Researcher: The target is a MarR family DNA-binding transcriptional regulator from Bacillales, with this sequence: MRTPRGSRIARNQRLQEGAKPMAKERLPKPIYEQLAYFRYQIRKFIRFSEEAARSKGLTPQYHQLMLSIMGFPGREHATPKELAERLQITPNSCIELIQRCEELDLVQRFPNPNDRRSIFIRLTDAAKEILEELSEIHMEELKRAGLLEFKDYSHLDSNEA

The starting minibinder is: SEDEELLGDLFGDILKLAMFIAAAGQRVAATGSPEDIEELRRLKREFRRLIRIFRRVWRRRRQ

Modelled complex:
């Protein structure tokens, strides 16, 4: 969309005349397309993931809890507070989710050796096996969809600015 | 146009790198290992390279 040349009255007169480009520059259409495509790709991948979890007999939330535990940075266990943050759910909802997964033998609790008032959550061996299968399926989909690939821009490096 | 399509491609790959950098940063915070630090640095170098190319193509497109 071009800048309205006849919109001098529609904008503050001082800003339109002396303003720096920061106030008037519009994003190119391909940037809007990439923002939309990013959300579309995420939604498609999430939908794929939910279907894959259900194909293994897992509710998608159980799969997400399992992945958040195994994928926790630097360790294979986490506290309920840390997991609630990773999942972007309330602490109460996270505790309920952990309880349901514990009842299904997907997770287990163990004491934090550095803070006896807190509990770590880890995967059972059964859950690790299920998660490994799902993770392989997800990696194949990321590869098939080109989500882990980058284009080659080396031909543009010579225009050193 | 070719420059607009290139800006789209660059922007998409910059978004991917930003996500990888965030994850690598979290791992550095957790482990502090030399290997994790070097991977974060590698990703940041590539990110800065793509940003420089993006800015150059952006300026070229406006002309």
């Amino acid at each position: 969309m071009r800048t309205p040349r006849g919109s001098r009255i529609a904008r503050n007169q001082r800003l339109q005349e002396g303003a720096k480009p920061m106030a008037k520059e519009r994003l190119p259409k391909p940037i809007y397309e990439q923002l939309a495509y990013f959300r579309y790709q995420i939604r498609k991948f999430i939908r794929f993931s939910e279907e894959a979890a259900r194909s293994k007999g897992l509710t998608p939330q159980y799969h997400q809890l399992m992945l958040s535990i195994m994928g926790f940075p630097g360790r294979e266990h986490a506290t309920p507070k840390e997991l609630a943050e990773r999942l972007q759910i309330t602490p109460n909802s996270c505790i309920e989710l952990i309880q349901r997964c514990e009842e299904l033998d997907l997770v287990q609790r163990f004491p934090n050796p550095n803070d006896r008032r807190s509990i770590f959550i880890r995967l059972t061996d059964a859950a690790k096996e299920i998660l490994e299968e799902l993770s392989e399926i997800h990696m194949e989909e990321l590869k098939r969809a080109g989500l882990l690939e980058f284009k080659d821009y080396s031909h543009l490096d010579s225009n050193e600015a | 146009s070719e420059d607009e399509e290139l800006l789209g491609d660059l922007f998409g790959d910059i978004l991917k790198l930003a996500m990888f950098i965030a994850a690598a940063g979290q791992r550095v915070a957790a482990t502090g290992s030399p290997e994790d630090i070097e991977e974060l640095r590698r990703l940041k170098r590539e990110f800065r390279r793509l940003i420089r190319i993006f800015r150059r193509v952006w300026r070229r497109r406006r002309q």

Modeller: All structures and binding outcomes here are computed predictions, not experimental measurements.

Researcher: What happens with Gly12 to Leu and Gln26 to Glu, both in the binder's first helix?

Modeller: Predicted affinity rises, so this variant becomes the template, the design that further substitutions build on and are compared with. Gly12 only grazes target Gln34, whereas leucine rests against Gln34 and Phe38. Glu26 stays against target Pro73 and turns a hydrogen bond with Arg86 into a salt bridge. Added nonpolar contact, charge pairing or both could be responsible.

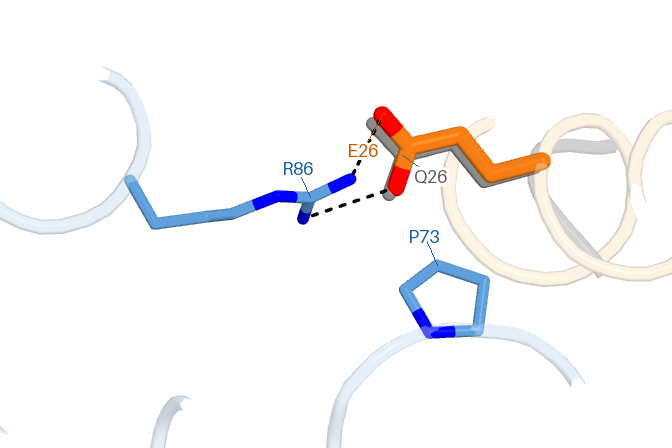
Gln26 to Glu near target Pro73 and Arg86, with the old side chain gray, the new one orange and target residues blue. Dashes in these pictures mark polar contacts in a single prediction; the text goes by what most predictions agree on, which may be fewer bonds.

Researcher: What about Glu4 to Tyr with Leu17 to Phe, in the same helix?

Modeller: That variant ranks far lower. In the template, Glu4 lies against target Pro28 and Pro30, and Leu17 against target Phe150. The larger rings may fit poorly, but the binder cannot be placed reliably, so their contacts are unknown.

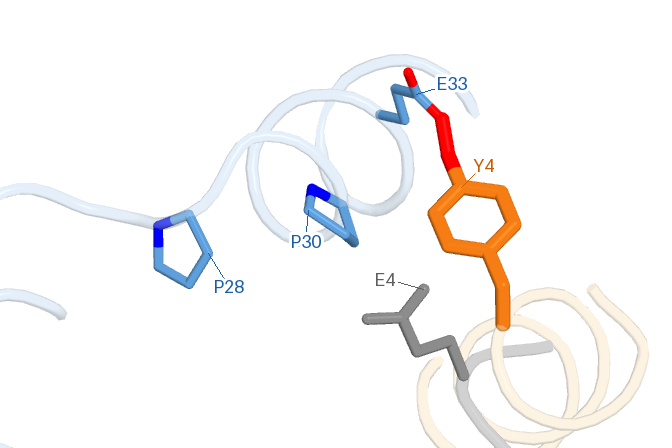
Glu4 to Tyr beside target Pro28, Pro30 and Glu33.

Researcher: And the neighbouring pair, Gly8 to Ala and Asp9 to Glu?

Modeller: Computed binding goes down. Alanine meets target Pro30 and Gln34, which glycine hardly reaches. Glu9 keeps the backbone hydrogen bond to target Tyr153 but loses the salt bridge with Lys151, perhaps because the longer side chain misplaces its charge.

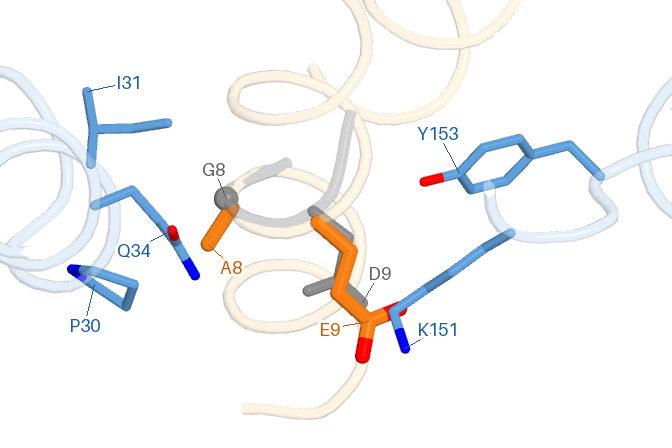
Gly8 to Ala and Asp9 to Glu near target Pro30, Gln34, Lys151 and Tyr153.

Researcher: How do Lys16 to Ile, Ala30 to Leu and Arg56 to Ser fare?

Modeller: They are predicted to be very harmful, leaving no dependable binding arrangement. Lys16 normally hydrogen bonds to the target backbone at Gly146 and Glu149, as Arg56, in the binder's second helix, does at target Leu156. Isoleucine's side chain cannot donate such bonds, and serine may be too short. Leucine also adds bulk where Ala30 meets target Pro73.

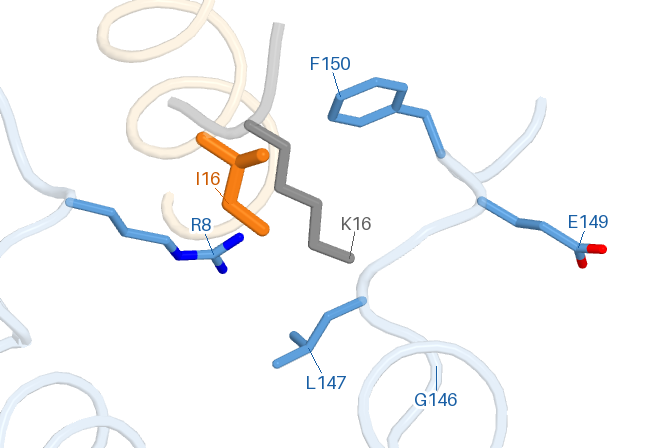
Lys16 to Ile beside target Gly146, Leu147, Glu149 and Phe150.

Researcher: Suppose Leu17 to Phe comes with Phe54 to Gln?

Modeller: Predicted affinity falls sharply. Phe17 touches target Phe150 as leucine does, but Gln54 gives up the second helix's contact with target Ile31. The binder shifts, and its Phe11 and Trp58 leave target Ile31 and Pro28, respectively. A polar amide probably suits this nonpolar patch poorly, though Phe17 may contribute.

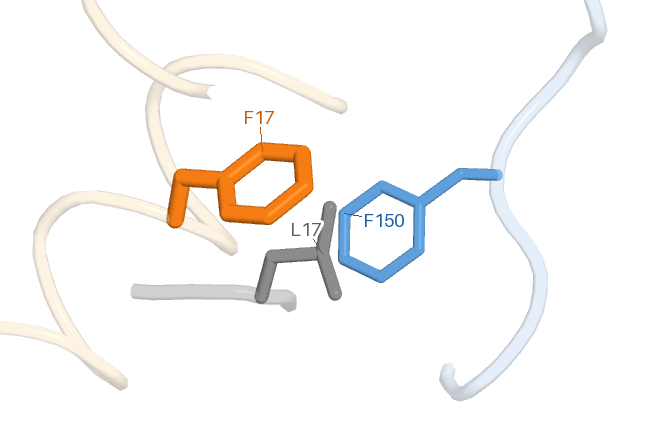
Leu17 to Phe beside target Phe150.

Researcher: What do Phe11 to Thr and Arg61 to Trp do?

Modeller: They are expected to enhance affinity, and both enter the template. Near the binder's C-terminus, tryptophan settles against target Pro28, which arginine only skims; aromatic faces often suit proline rings. Thr11 keeps target Leu35 but releases Ile31, which binder Leu7 now contacts. The gain comes despite binder Asp9 losing its salt bridge.

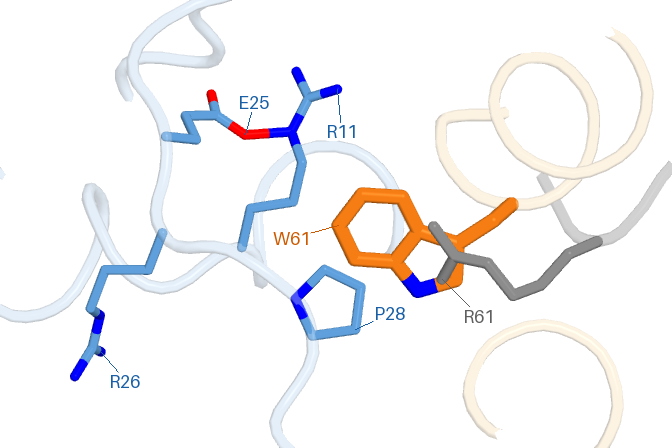
Arg61 to Trp near target Glu25, Arg26 and Pro28.

Researcher: And Thr11 to Asp with Arg62 to Lys?

Modeller: The pair ranks lower. Position 11 trades target Leu35 for Ile31 and Gln34, and a charge beside nonpolar Ile31 may be costly to strip of water. Position 62 makes only glancing contact with either side chain.

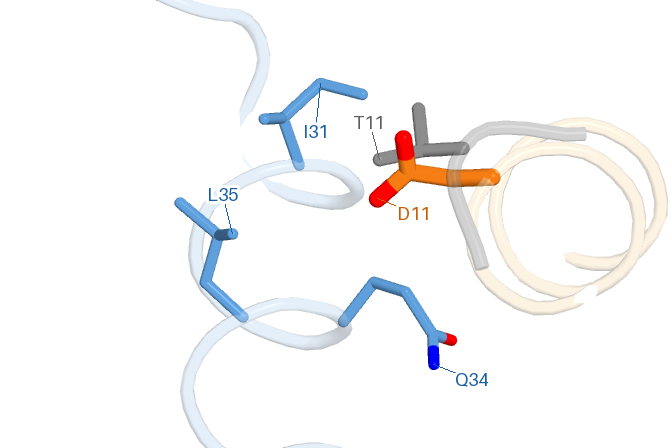
Thr11 to Asp among target Ile31, Gln34 and Leu35.

Researcher: What comes of Leu10 to Ile and Thr11 to Leu?

Modeller: Computed binding goes down steeply. Ile10 retains the contacts with target Tyr153, and Leu11 reaches target Ile31 as well as Leu35. However, binder Leu7 loses Ile31 and binder Glu5 loses target Pro30. The new shapes may disturb their neighbours' fit, even though salt bridges form elsewhere.

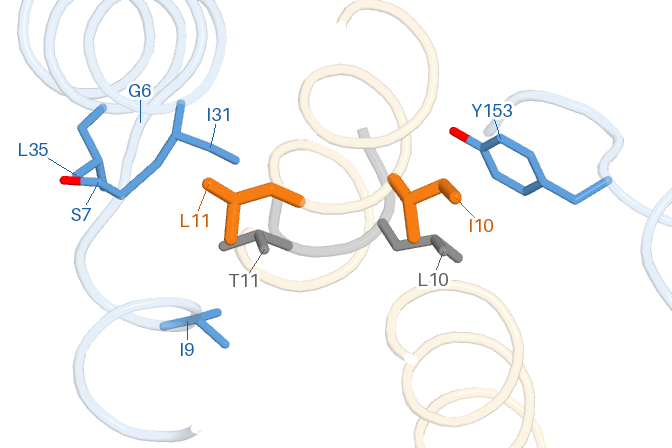
Leu10 to Ile and Thr11 to Leu near target Ile31, Leu35 and Tyr153.

Researcher: How about Met19 to Asp and Arg49 to Leu, one in each helix?

Modeller: Together they are predicted to be harmful. Aspartate loses methionine's contact with target Phe38. Leu49 still touches target Asp157 but cannot form arginine's salt bridge. Binder Arg52 takes over that pairing, so the lost nonpolar contact may matter more.

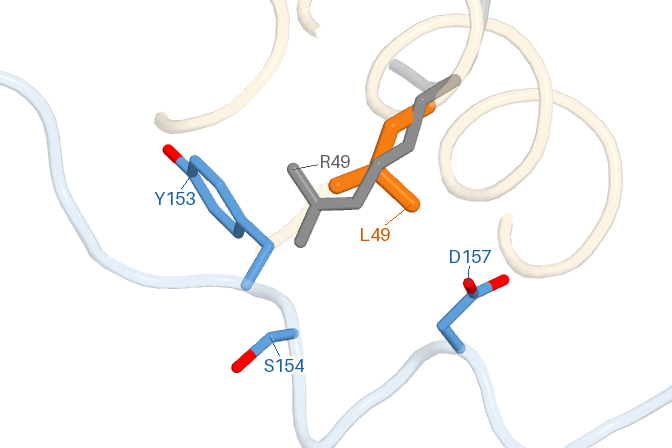
Arg49 to Leu near target Tyr153, Ser154 and Asp157.

Researcher: What about Asp9 to Ala with Ala30 to Leu?

Modeller: Predicted affinity falls. Ala9 keeps the backbone hydrogen bond to target Tyr153, but no longer nestles against that residue and offers no charge to nearby Lys151. Leu30 reaches target Phe72 in addition to Pro73, so extra contact there apparently does not rescue the pair.

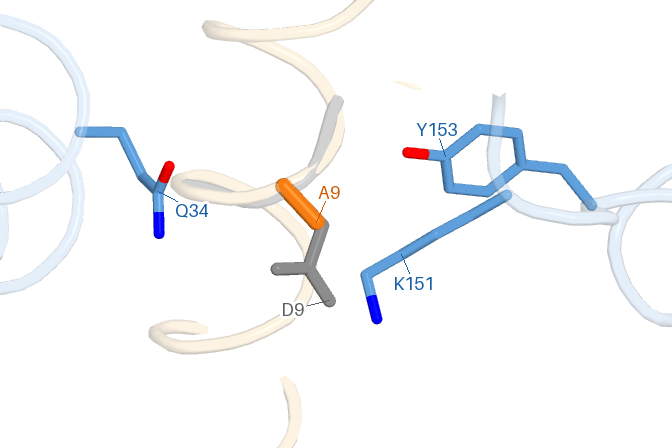
Asp9 to Ala near target Gln34, Lys151 and Tyr153.

Researcher: And Leu12 to Tyr with Phe20 to Leu?

Modeller: These are expected to reduce affinity. Tyr12 adds target Tyr37 to the existing Gln34 and Phe38 contacts, while Leu20 keeps target Phe150 but loses Leu148. Leucine may cover that nonpolar loop less well, or tyrosine may be an awkward fit.

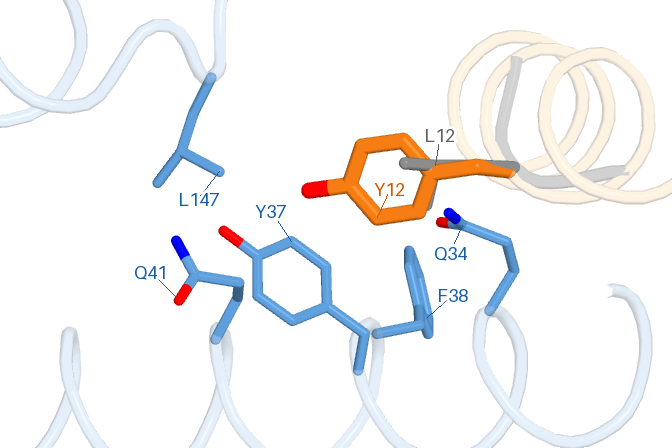
Leu12 to Tyr beside target Gln34, Tyr37 and Phe38.

Researcher: Where do Leu10 to Met and Leu15 to Tyr rank?

Modeller: Lower than the template. Each keeps its target partner, Tyr153 and Phe38 respectively. Elsewhere, binder Leu17 loses target Phe150 and binder Phe54 loses target Ile31, suggesting that the longer side chains unsettle the surrounding nonpolar fit.

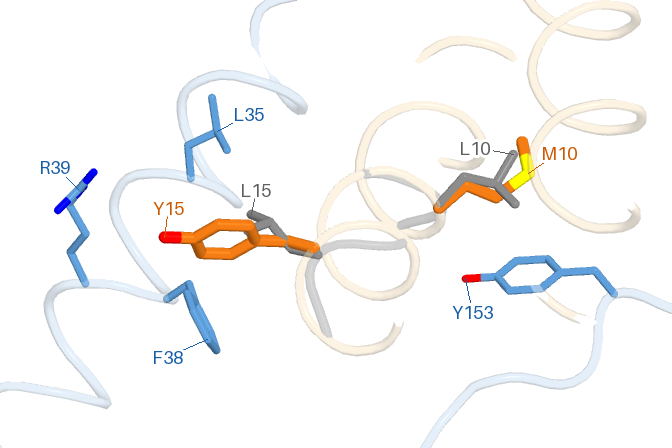
Leu10 to Met and Leu15 to Tyr near target Leu35, Phe38 and Tyr153.

Researcher: What happens with Glu4 to Ala, Leu15 to Gln and Trp58 to Leu?

Modeller: Computed binding goes up, and the template takes all three. Gln15 keeps target Phe38, adds Leu35 and hydrogen bonds to the backbone of Gln34. Ala4 preserves contact with target Pro28 and Pro30. Leu58 gives up most of tryptophan's contact with target Leu27 and Pro28, while binder Leu7 gains Pro28. Glutamine's mix of surface contact and hydrogen bonding is a plausible contributor, but its effect is not isolated.

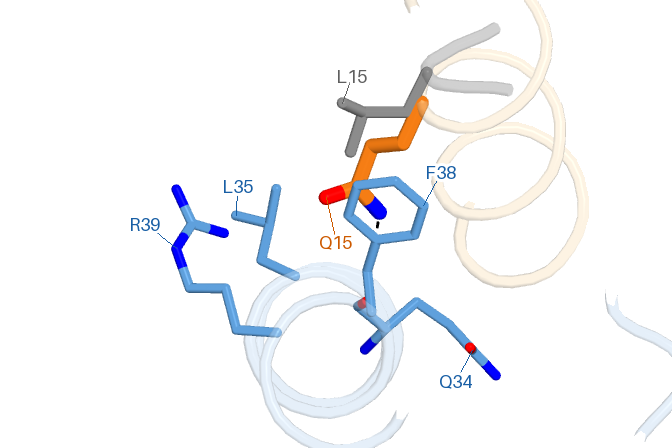
Leu15 to Gln among target Gln34, Leu35, Phe38 and Arg39.

Researcher: How do Leu12 to Phe and Asp13 to Arg fare?

Modeller: Predicted affinity falls greatly, and the binder's position becomes uncertain. In the template, Asp13 hydrogen bonds to target Tyr153 and the backbone of Lys151. Arginine, long and positive, is unlikely to replace that short acceptor. Phenylalanine might also crowd target Gln34, Tyr37 and Phe38, where binder Leu12 sits.

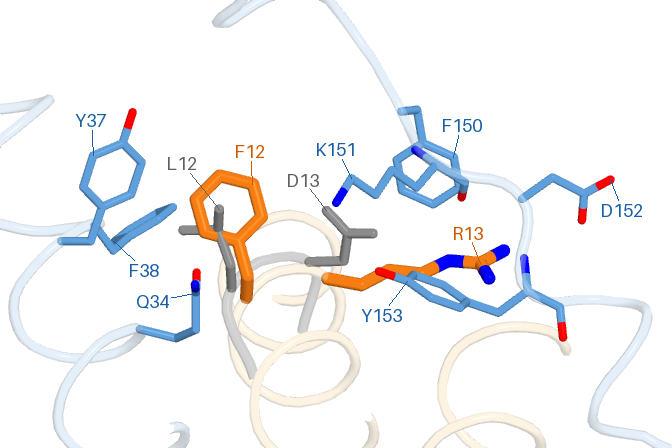
Leu12 to Phe and Asp13 to Arg near target Gln34, Phe38, Lys151 and Tyr153.

Researcher: And Leu6 to Lys with Phe54 to Leu?

Modeller: This variant ranks much lower, with no trustworthy bound structure. Leu6 ordinarily lies against target Tyr153 and Leu156, and Phe54 against target Ile31. Adding charge at one site and removing a ring at the other could weaken both nonpolar patches.

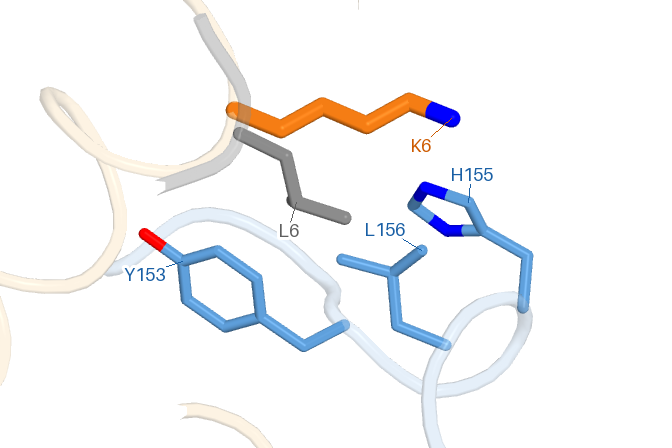
Leu6 to Lys beside target Tyr153, His155 and Leu156.

Researcher: What about Ala4 to Glu, Thr11 to Leu and Leu58 to Trp?

Modeller: They are expected to reduce affinity substantially. Of the restored starting residues, Trp58 regains target Pro28, but Glu4 loses alanine's contacts with target Pro28 and Pro30. Leu11 exchanges target Leu35 for Ile31, and binder Leu7 comes away from target Pro28 and Ile31. Both variants containing Leu11 separate Leu7 from Ile31, which suggests competition for that space.

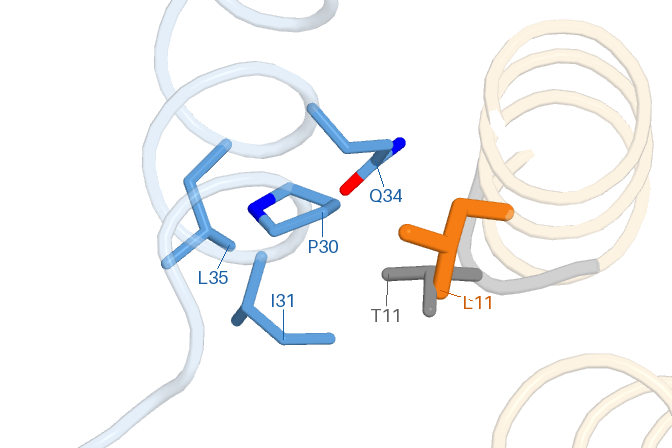
Thr11 to Leu among target Pro30, Ile31, Gln34 and Leu35.

Researcher: What follows from Leu10 to Ala, Glu26 to Asn and Arg56 to Met?

Modeller: The combination is predicted to be strongly harmful. Ala10 makes a backbone hydrogen bond to target Tyr153 but lacks leucine's close fit against it. Asn26 reduces the salt bridge with target Arg86 to a hydrogen bond, and Met56 loses the bond to the backbone of target Leu156. Any of these could contribute.

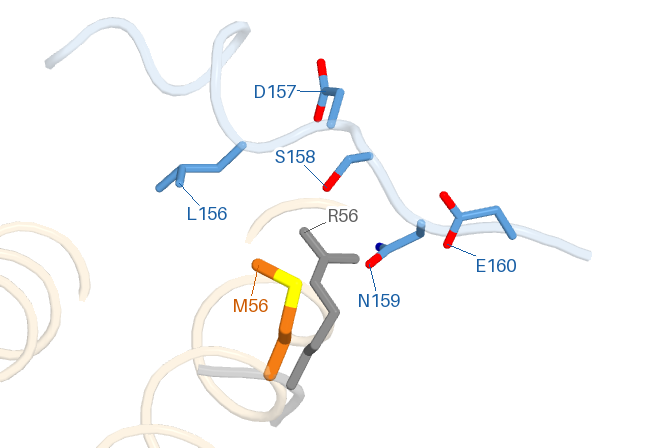
Arg56 to Met near target Leu156, Asp157 and Asn159.

Researcher: And Val28 to Ala in the first helix, with Leu40 to His in the second?

Modeller: They are predicted to be helpful, and both join the template. Neither position has a persistent target contact before or after, so the contacts do not explain the gain.

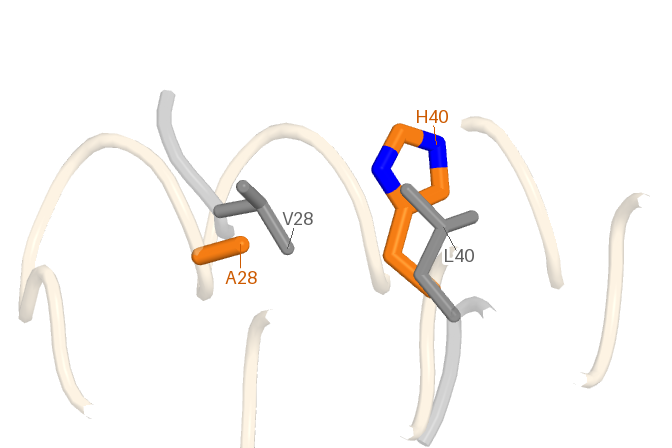
Val28 to Ala and Leu40 to His, with no target residue close enough to draw.

Researcher: How about Asp13 to Val with Gln15 to Thr?

Modeller: Computed binding goes down a long way. Valine still lies against target Phe150 and Tyr153 but loses aspartate's hydrogen bonds. Threonine keeps target Phe38 while losing Leu35 and the bond to Gln34. Binder Asp9 also loses its backbone bond to target Tyr153. Simply occupying these sites seems insufficient, and both new residues are beta-branched, which helices tend to disfavor.

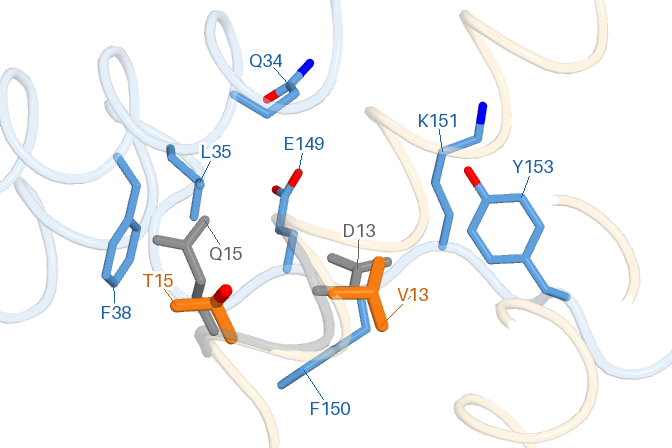
Asp13 to Val and Gln15 to Thr near target Gln34, Phe38, Phe150, Lys151 and Tyr153.

Researcher: Which design is best overall?

Modeller: The template carrying Glu4 to Ala, Phe11 to Thr, Gly12 to Leu, Leu15 to Gln, Gln26 to Glu, Val28 to Ala, Leu40 to His, Trp58 to Leu and Arg61 to Trp. It ranks far higher than the start, and its interface is predicted with confidence.

Its sequence is: SEDAELLGDLTLDIQKLAMFIAAAGERAAATGSPEDIEEHRRLKREFRRLIRIFRRVLRRWRQ

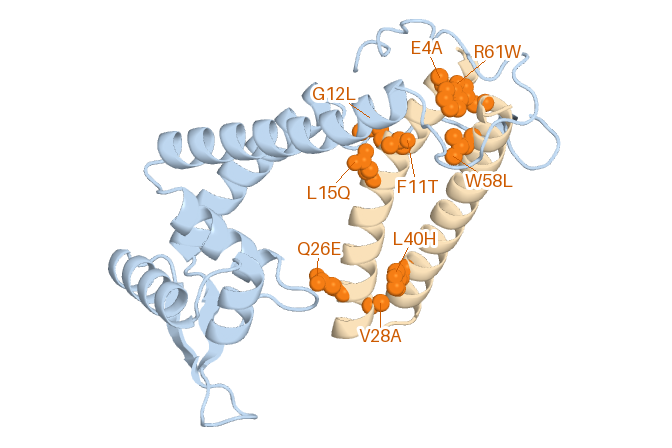
The final complex, with the target pale blue, the binder pale orange and side chains that differ from the start as orange spheres.

Researcher: So what does this target want from a binder?

Modeller: The substitutions come in groups, so individual preferences are inferences. Along the target stretch from Leu147 to Asp157, the predictions favor nonpolar cover from binder Leu6, Leu10, Leu17 and Phe20, combined with polar groups of suitable reach: short aspartates at 9 and 13, Lys16 and Arg56 for the target backbone, and Arg49 opposite target Asp157.

Against the target helix bearing Ile31, Gln34, Leu35 and Phe38, they favor nonpolar binder Leu7, Leu12, Met19 and Phe54, a compact Thr11 and a hydrogen-bonding Gln15. Elsewhere, an aromatic at binder position 61 appears to suit target Pro28, and an acid at 26 target Arg86.

The predictions argue against removing the hydrogen-bonding groups at binder positions 13, 16 and 56, placing charges at 6, 11 or 19, or using leucine at 11, phenylalanine at 17 or a smaller residue at 54. They also caution against gaining a contact at the cost of a neighbour's fit.